The binder covers a largely helical surface of its target, a four-helix bundle protein from Sandaracinus amylolyticus. Two helical stretches present small and aliphatic residues, interspersed with glutamates and arginines. The binder is a nanobody (VHH) of 125 residues, and both chains are numbered sequentially, without an antibody numbering scheme.

Target sequence: MSGNEGVLDVEVVAERAVARLGENAERLRTRSRWLADQVERAAGSLLLNLGEQRHNARGNRRLRLETAAGSASELRSALRFARLYRHLDAAVCEEIDRDLDRVLAMIWRMRRRCGA

Starting nanobody: QVQLVESGGGSVQAGGSLRLSCAASGSISSLFAMGWFRQAPGKEREGVAALTRRTGYTYYANSVKGRFTVSLDNAKNTVYLQMNSLKPEDTALYYCAATSRVSIFPLRPEAYDYWGQGTQVTVSA

Modelled complex:
């Protein structure tokens, strides 16, 4: 069995983060419609660009990874806001943030291989 | 395009069980999520249960948690809704839905692009 045992697939970690956002999205929207809309946009961009980079030439692959990293960073900023203003529980925000931090680390390594 | 065909609806006494099925066909490889919705006469359509196809993450409305289970048979491209401990308030037309769009609102009808025709579930007291 070789799947994700030794090296996590960035798409799997990102999808887990997005799923956890989905468990909390209605609470977030009730507290801040604007922030929930931003989170939805960024979550969509993150997963879309991580999926698309597999099919692109090296230059476009790097651009897709840069865009995905930007989206993950936006989600982390939104979670800091949600935690600060108590729109979501701190523990929930920390769990999702850990997955997003992992996604950013994986993208950083992937980008080095595309252009280093 | 995606076609969805529901089956398994019917009438049952309160406390009973039913299993709904939804066979998906067409351009199904790009689907992100599938789910079940219901609408009683004069009420808004509401989300019941959903799952993400790739990771199998599941979502349930609070009113059905512990009683309903959503599942997917990848070999048959069929999503199921096992409904146990049914109550009269579960009476509704049940719809299967699917989407290729990523959403963090998996139980909102607006997240879904494809819809079945619905199957009636009637629970008598």
């Amino acid at each position: 069995m070789s799947g994700n045992e030794g090296v996590l697939d960035v798409e799997v970690v990102a999808e887990r983060a997005v799923a956890r956002l989905g468990e909390n999205a209605e609470r977030l929207r009730t507290r801040s419609r604007w922030l929930a809309d931003q989170v939805e946009r960024a979550a969509g961009s993150l997963l879309l660009n991580l999926g698309e980079q597999r099919h692109n030439a090296r230059g476009n692959r790097r651009l897709r990874l840069e865009t995905a990293a930007g989206s993950a960073s936006e989600l982390r900023s939104a979670l800091r806001f949600a935690r600060l203003y108590r729109h979501l529980d701190a523990a929930v925000c920390e769990e999702i943030d850990r997955d997003l931090d992992r996604v950013l680390a994986m993208i950083w390594r992937m980008r080095r291989r595309c252009g280093a | 395009q995606v076609q969805l065909v529901e089956s398994g609806g019917g009438s049952v006494q309160a406390g009973g069980s039913l299993r709904l099925s939804c066979a998906a066909s067409g351009s199904i490889s790009s689907l992100f999520a599938m789910g079940w919705f219901r609408q009683a006469p004069g009420k808004e359509r509401e989300g019941v249960a959903a799952l993400t196809r790739r990771t199998g993450y599941t979502y349930y409305a609070n009113s059905v948690k512990g009683r309903f289970t959503v599942s997917l048979d990848n070999a048959k491209n069929t999503v199921y809704l096992q409904m146990n401990s049914l109550k009269p308030e579960d009476t509704a037309l049940y719809y299967c839905a699917a989407t290729s769009r990523v959403s963090i609102f998996p139980l909102r009808p607006e997240a879904y692009d494809y819809w079945g025709q619905g199957t009636q579930v009637t629970v008598s007291a």

All structures and outcomes described here are computational predictions, and none has been measured experimentally. In the starting model, the binder's CDR2 lies along the target from D9 to E23, while CDR3 meets residues between A25 and L47. Each mutant is made from, and compared with, the best design so far, called the parent.

Y57N replaces a CDR2 tyrosine that rests against target A19 and E23 and hydrogen bonds to the latter. The mutant is predicted to bind far worse. It cannot be placed reliably on the target, so its contacts are unknown, but asparagine may be too short to cover both residues.

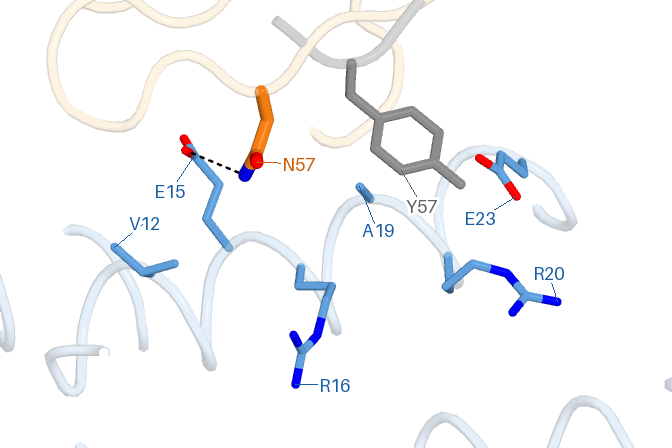
Y57N near target A19, R20 and E23, with the old side chain in gray, the new one in orange and target residues in blue. Each close-up shows one of several predicted models, with close polar atoms joined by dashes; the text goes by what most predictions agree on, which may be fewer bonds.

R54V/Y57G removes the same tyrosine along with binder R54, which forms salt bridges to target D9, E11 and E15. The pair is predicted to be severely damaging. Again no dependable binding geometry emerges. Losing both a charge and a ring is a plausible cause, although the share of R54V cannot be separated.

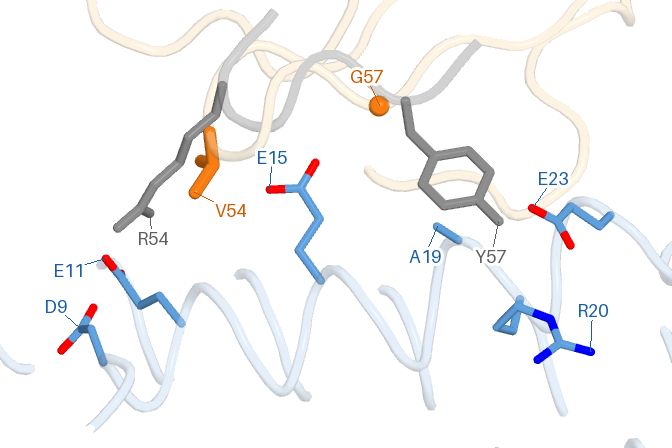
R54V/Y57G with target D9, E11, E15, A19, R20 and E23.

G56E/A111S changes one residue in CDR2 and one in CDR3, neither in steady contact with the target. This mutant is a better predicted binder and becomes the parent. The new side chains make no steady contact either, while binder Y57 gives up target E23 and gains packing against R16. These contacts do not explain the improvement, and neither mutation can be credited alone.

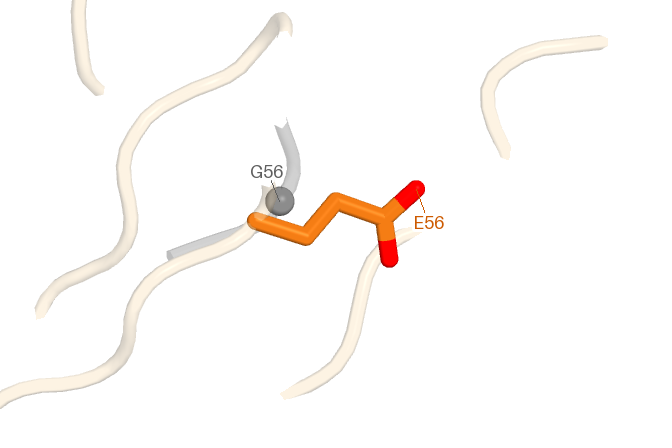
G56E, with no target residue close enough to be shown.

Y59T shortens a CDR2 tyrosine that lies over target G22 and E23 and hydrogen bonds to the backbone of A19. It is predicted to be strongly deleterious. Threonine only grazes E23, and among several changes nearby, binder R54 loses its salt bridge to target E15. Glycine leaves a helix surface open, and a long, flat ring probably fills that space as threonine cannot.

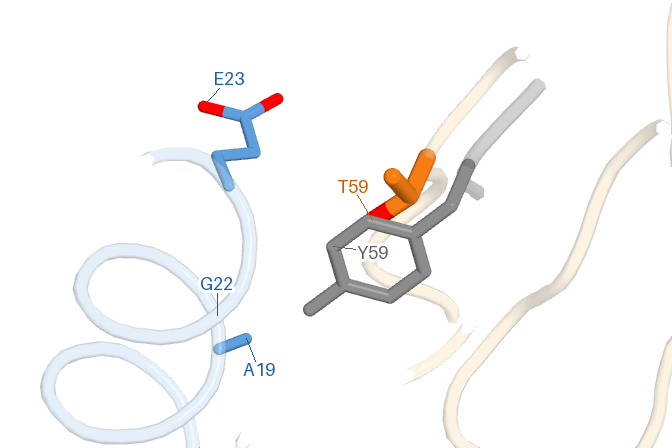
Y59T beside target A19, G22 and E23.

In R54Y/Y59I, that tyrosine is replaced together with binder R54, which in this parent pairs with target E11 and E15. The result is a much poorer predicted binder. Y54 lies against target E11, V12 and E15 but offers no positive charge, and I59 touches only E23. The lost salt bridges and the lost backbone hydrogen bond could each contribute.

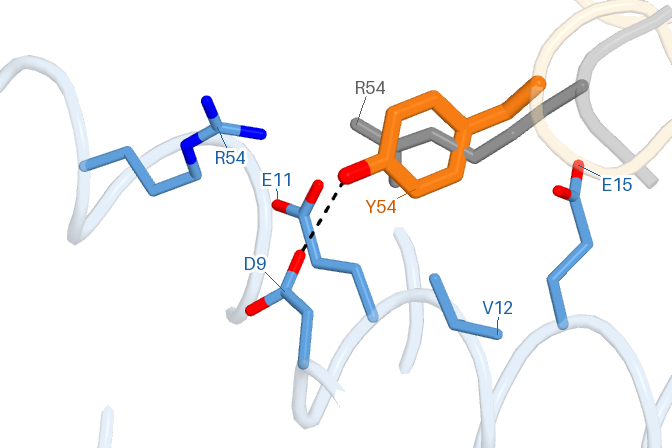
The binder mutation R54Y with target D9, E11, V12, E15 and the target's own R54.

F105G deletes a CDR3 ring that sits among target A25, E26, R29 and E40. Predicted binding is far worse, and the model finds no trustworthy placement for the nanobody. The phenylalanine probably anchors the loop against the alanine and the hydrocarbon portions of the charged side chains, and glycine may also loosen the backbone.

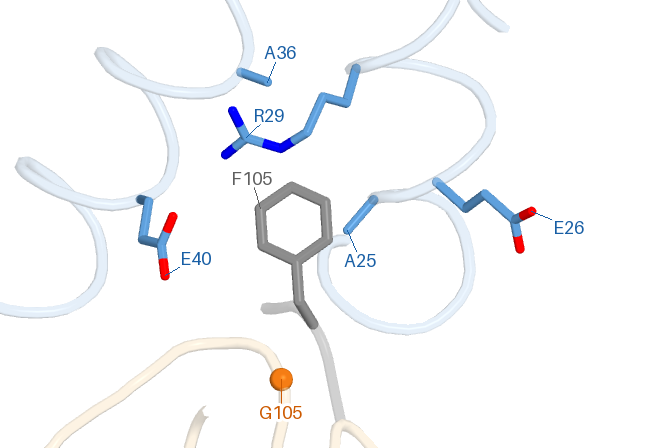
F105G among target A25, E26, R29, A36 and E40.

P106R alters the adjacent proline, which only brushes target G22. The mutation is predicted to be highly damaging. Arginine finds no lasting partner, and packing is lost between binder R54 and target E11, binder I104 and target V39, and binder R108 and target R29. Such scattered losses suggest that proline holds CDR3 in a shape on which other contacts depend.

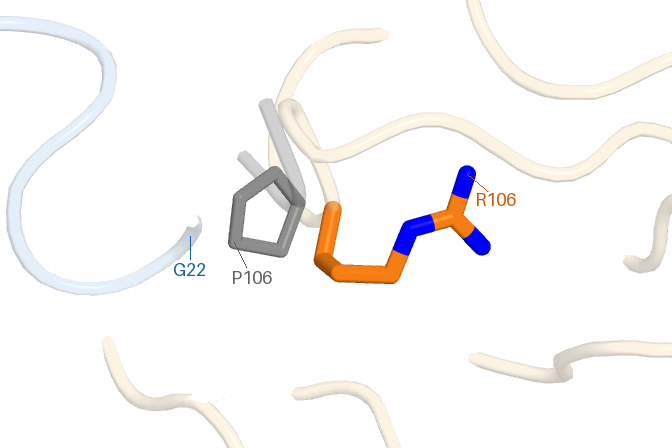
P106R and target G22.

V102H puts a polar ring in place of a CDR3 valine that contacts target G44 and L47. This mutant is predicted to bind worse. Histidine keeps L47 but loses G44, and binder I104 no longer reaches target L21. A compact side chain seems better suited to the close approach that the glycine allows.

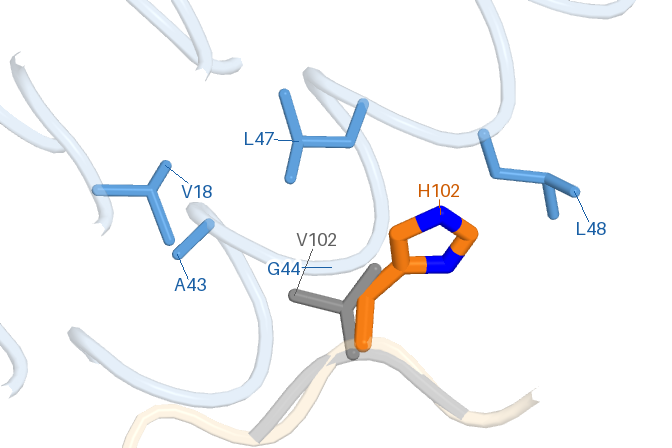
V102H with target V18, A43, G44, L47 and L48.

I104V trims one carbon from a CDR3 residue that nestles among target L21, A25, V39 and E40 and makes a backbone hydrogen bond to E40. The change is predicted to be very deleterious. The nanobody shifts, leaving valine against target V18, E40 and A43. Binder Y59 loses its hold on target A19 and G22, and binder S103 its hydrogen bond to E40. The full length of isoleucine apparently helps set the position of both loops.

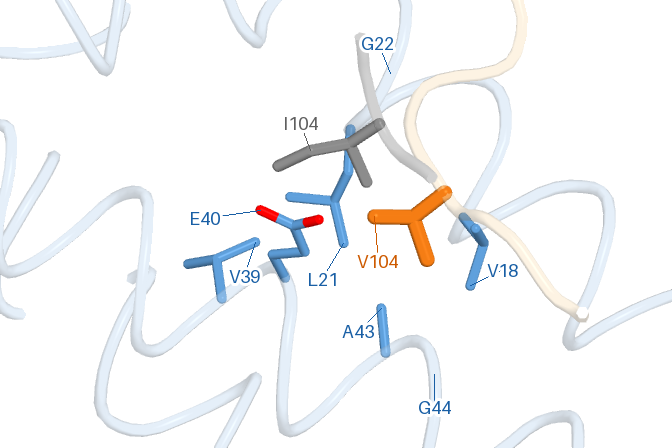
I104V amid target V18, L21, V39, E40 and A43.

V102Y places a large aromatic group where the binder's valine meets target G44 and L47. It yields a far poorer predicted binder. Tyrosine retains both contacts, but binder I104 again parts from target L21. Since histidine does the same, bulk at position 102 may keep the isoleucine from seating fully.

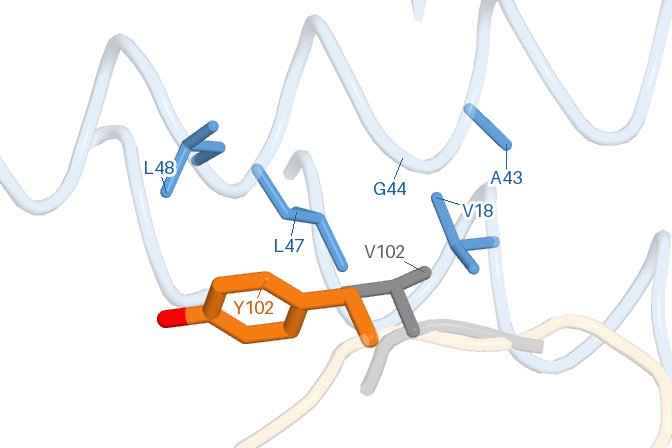
V102Y with target V18, A43, G44, L47 and L48.

T52L replaces a CDR2 threonine that has no persistent contact with the target. It is predicted to be beneficial, and joins G56E/A111S in the parent. Leucine reaches target A19, although binder Y57 loses its packing on R16. The longer, nonpolar side chain probably helps by burying the alanine's methyl group.

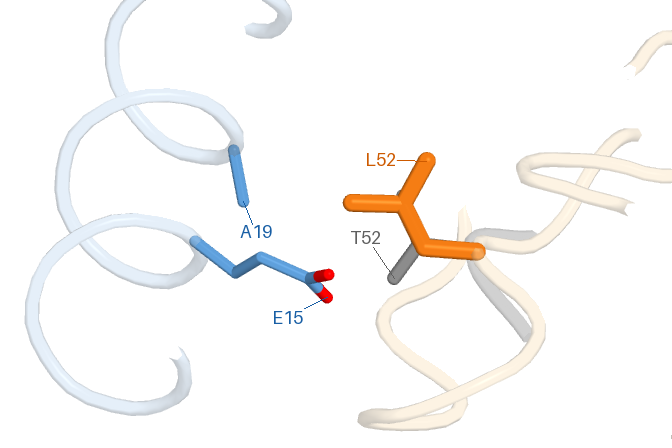
T52L near target E15 and A19.

L52H exchanges that leucine, now resting on target A19, for histidine. The mutant is predicted to bind worse, so leucine stays. Histidine also touches A19, and the contacts alone do not account for the difference. A polar ring may be more costly to bury against a methyl group.

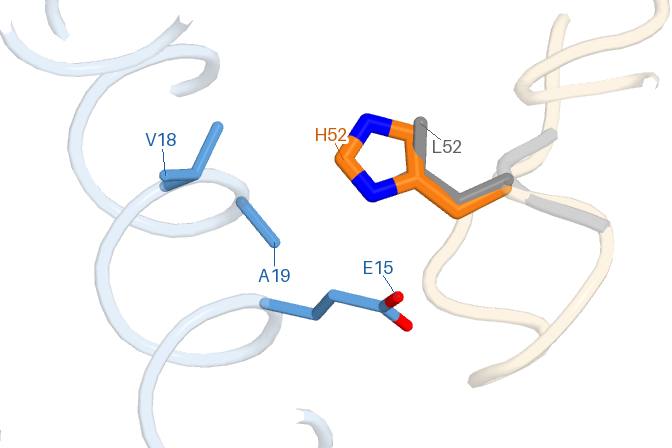
L52H near target E15, V18 and A19.

T55V swaps a hydroxyl for a methyl group on a CDR2 residue in marginal contact with target E15. This mutant is predicted to bind better and is carried forward. Valine packs against both E15 and R16, and binder R54 is no longer close to the like charge of target R54. As the two side chains are similar in shape, the gain probably reflects a better match to the aliphatic stems of E15 and R16, perhaps aided by reduced repulsion.

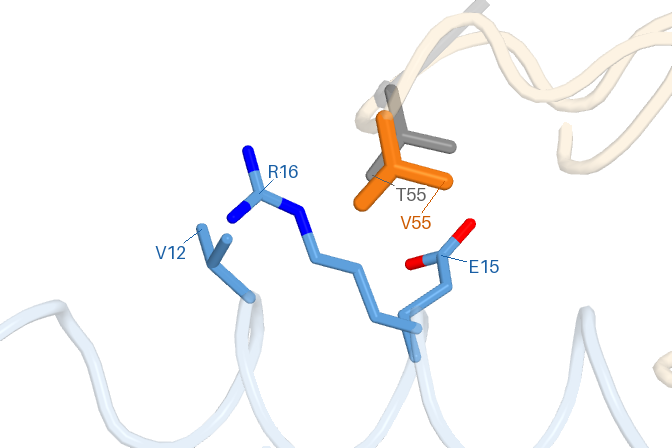
T55V alongside target V12, E15 and R16.

F105L/R108K changes the binder ring that touches target A25, E26, R29 and E40, and a CDR3 arginine that pairs with E26 and lies against R29 despite their shared charge. Together the mutations are predicted to be very damaging. Lysine preserves the salt bridge, but leucine reaches only A25 and E26, neither residue contacts R29, and binder I104 loses its backbone hydrogen bond to target E40. Given F105G, loss of the ring is a likely contributor, though R108K is not tested alone.

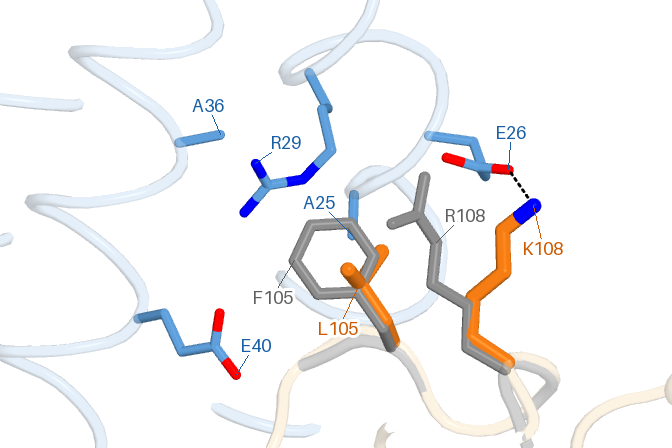
F105L/R108K with target A25, E26, R29, A36 and E40.

Y57I substitutes a branched aliphatic residue for the tyrosine, which in the current parent touches target A19 and once more packs against and hydrogen bonds to E23. The mutant is a poorer predicted binder. Isoleucine contacts R16 and A19 but not E23, suggesting that nonpolar packing replaces only part of what tyrosine supplies.

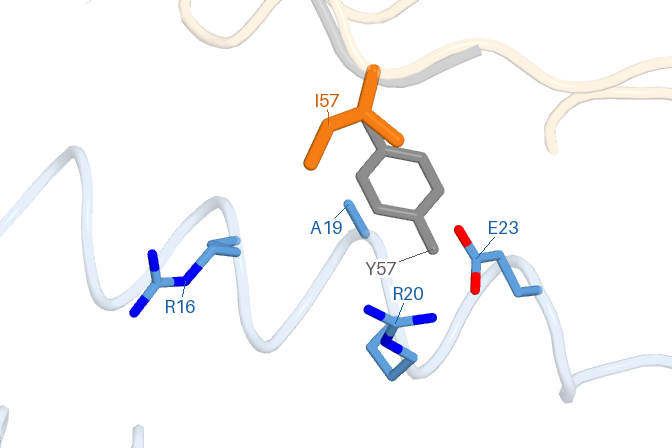
Y57I facing target R16, A19, R20 and E23.

Y57R/S103R introduces arginine at the same tyrosine and at the CDR3 serine that hydrogen bonds to target E40. The combination is predicted to bind much worse. R57 keeps target A19 and forms a salt bridge to E23, but comes near the positive charge of R20, while R103 scarcely meets E40. Repulsion and the lost serine hydrogen bond may both matter, in unknown proportion.

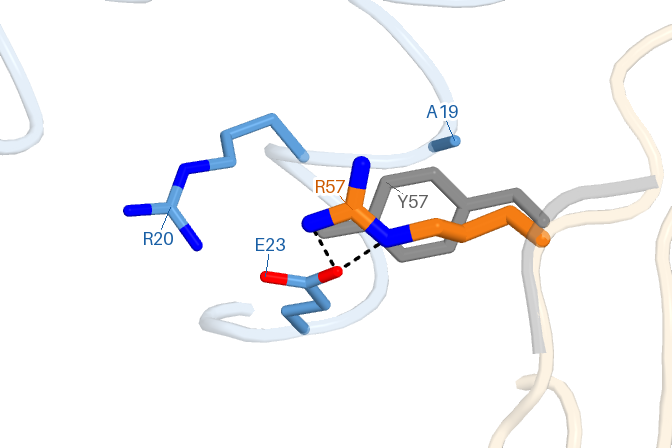
Y57R facing target A19, R20 and E23.

The best design overall is T52L/T55V/G56E/A111S. It is predicted to bind far better than the starting nanobody, and its interface is modelled with confidence.

Final sequence: QVQLVESGGGSVQAGGSLRLSCAASGSISSLFAMGWFRQAPGKEREGVAALLRRVEYTYYANSVKGRFTVSLDNAKNTVYLQMNSLKPEDTALYYCAATSRVSIFPLRPESYDYWGQGTQVTVSA

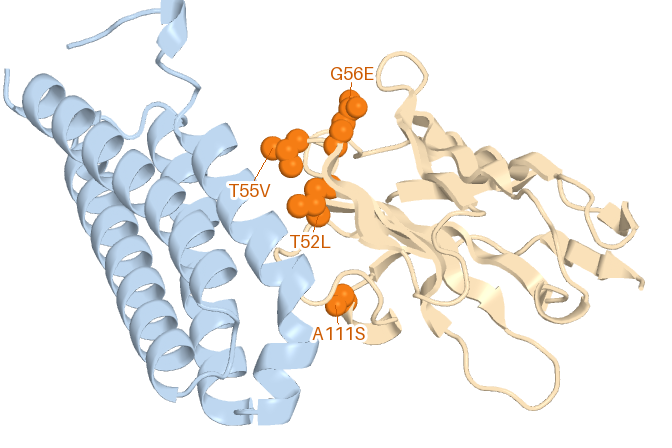
The final complex, with the target in pale blue, the binder in pale orange and the side chains of T52L/T55V/G56E/A111S as orange spheres.

The predictions favor a binder whose CDR3 fits closely between the two helices. This calls for isoleucine at 104 against target L21, A25 and V39, phenylalanine at 105 spanning A25, E26, R29 and E40, and a compact valine at 102 over G44 and L47. Proline is preferred at 106, probably for loop shape. Binder S103 and R108 supply polar partners for target E40 and E26, although neither is varied alone.

In CDR2, the favored residues are tyrosines at 57 and 59, which combine packing with hydrogen bonds around target A19, G22 and E23, and aliphatic side chains at 52 and 55, which cover A19 and the stems of E15 and R16. Binder R54, changed only in double mutants, complements the acidic target residues E11 and E15. The predictions argue against shrinking the aromatic residues or I104, enlarging position 102, placing a polar residue at 52, or assuming that added arginines will help because glutamates lie nearby. They favor keeping the established contacts and adding nonpolar packing beside them.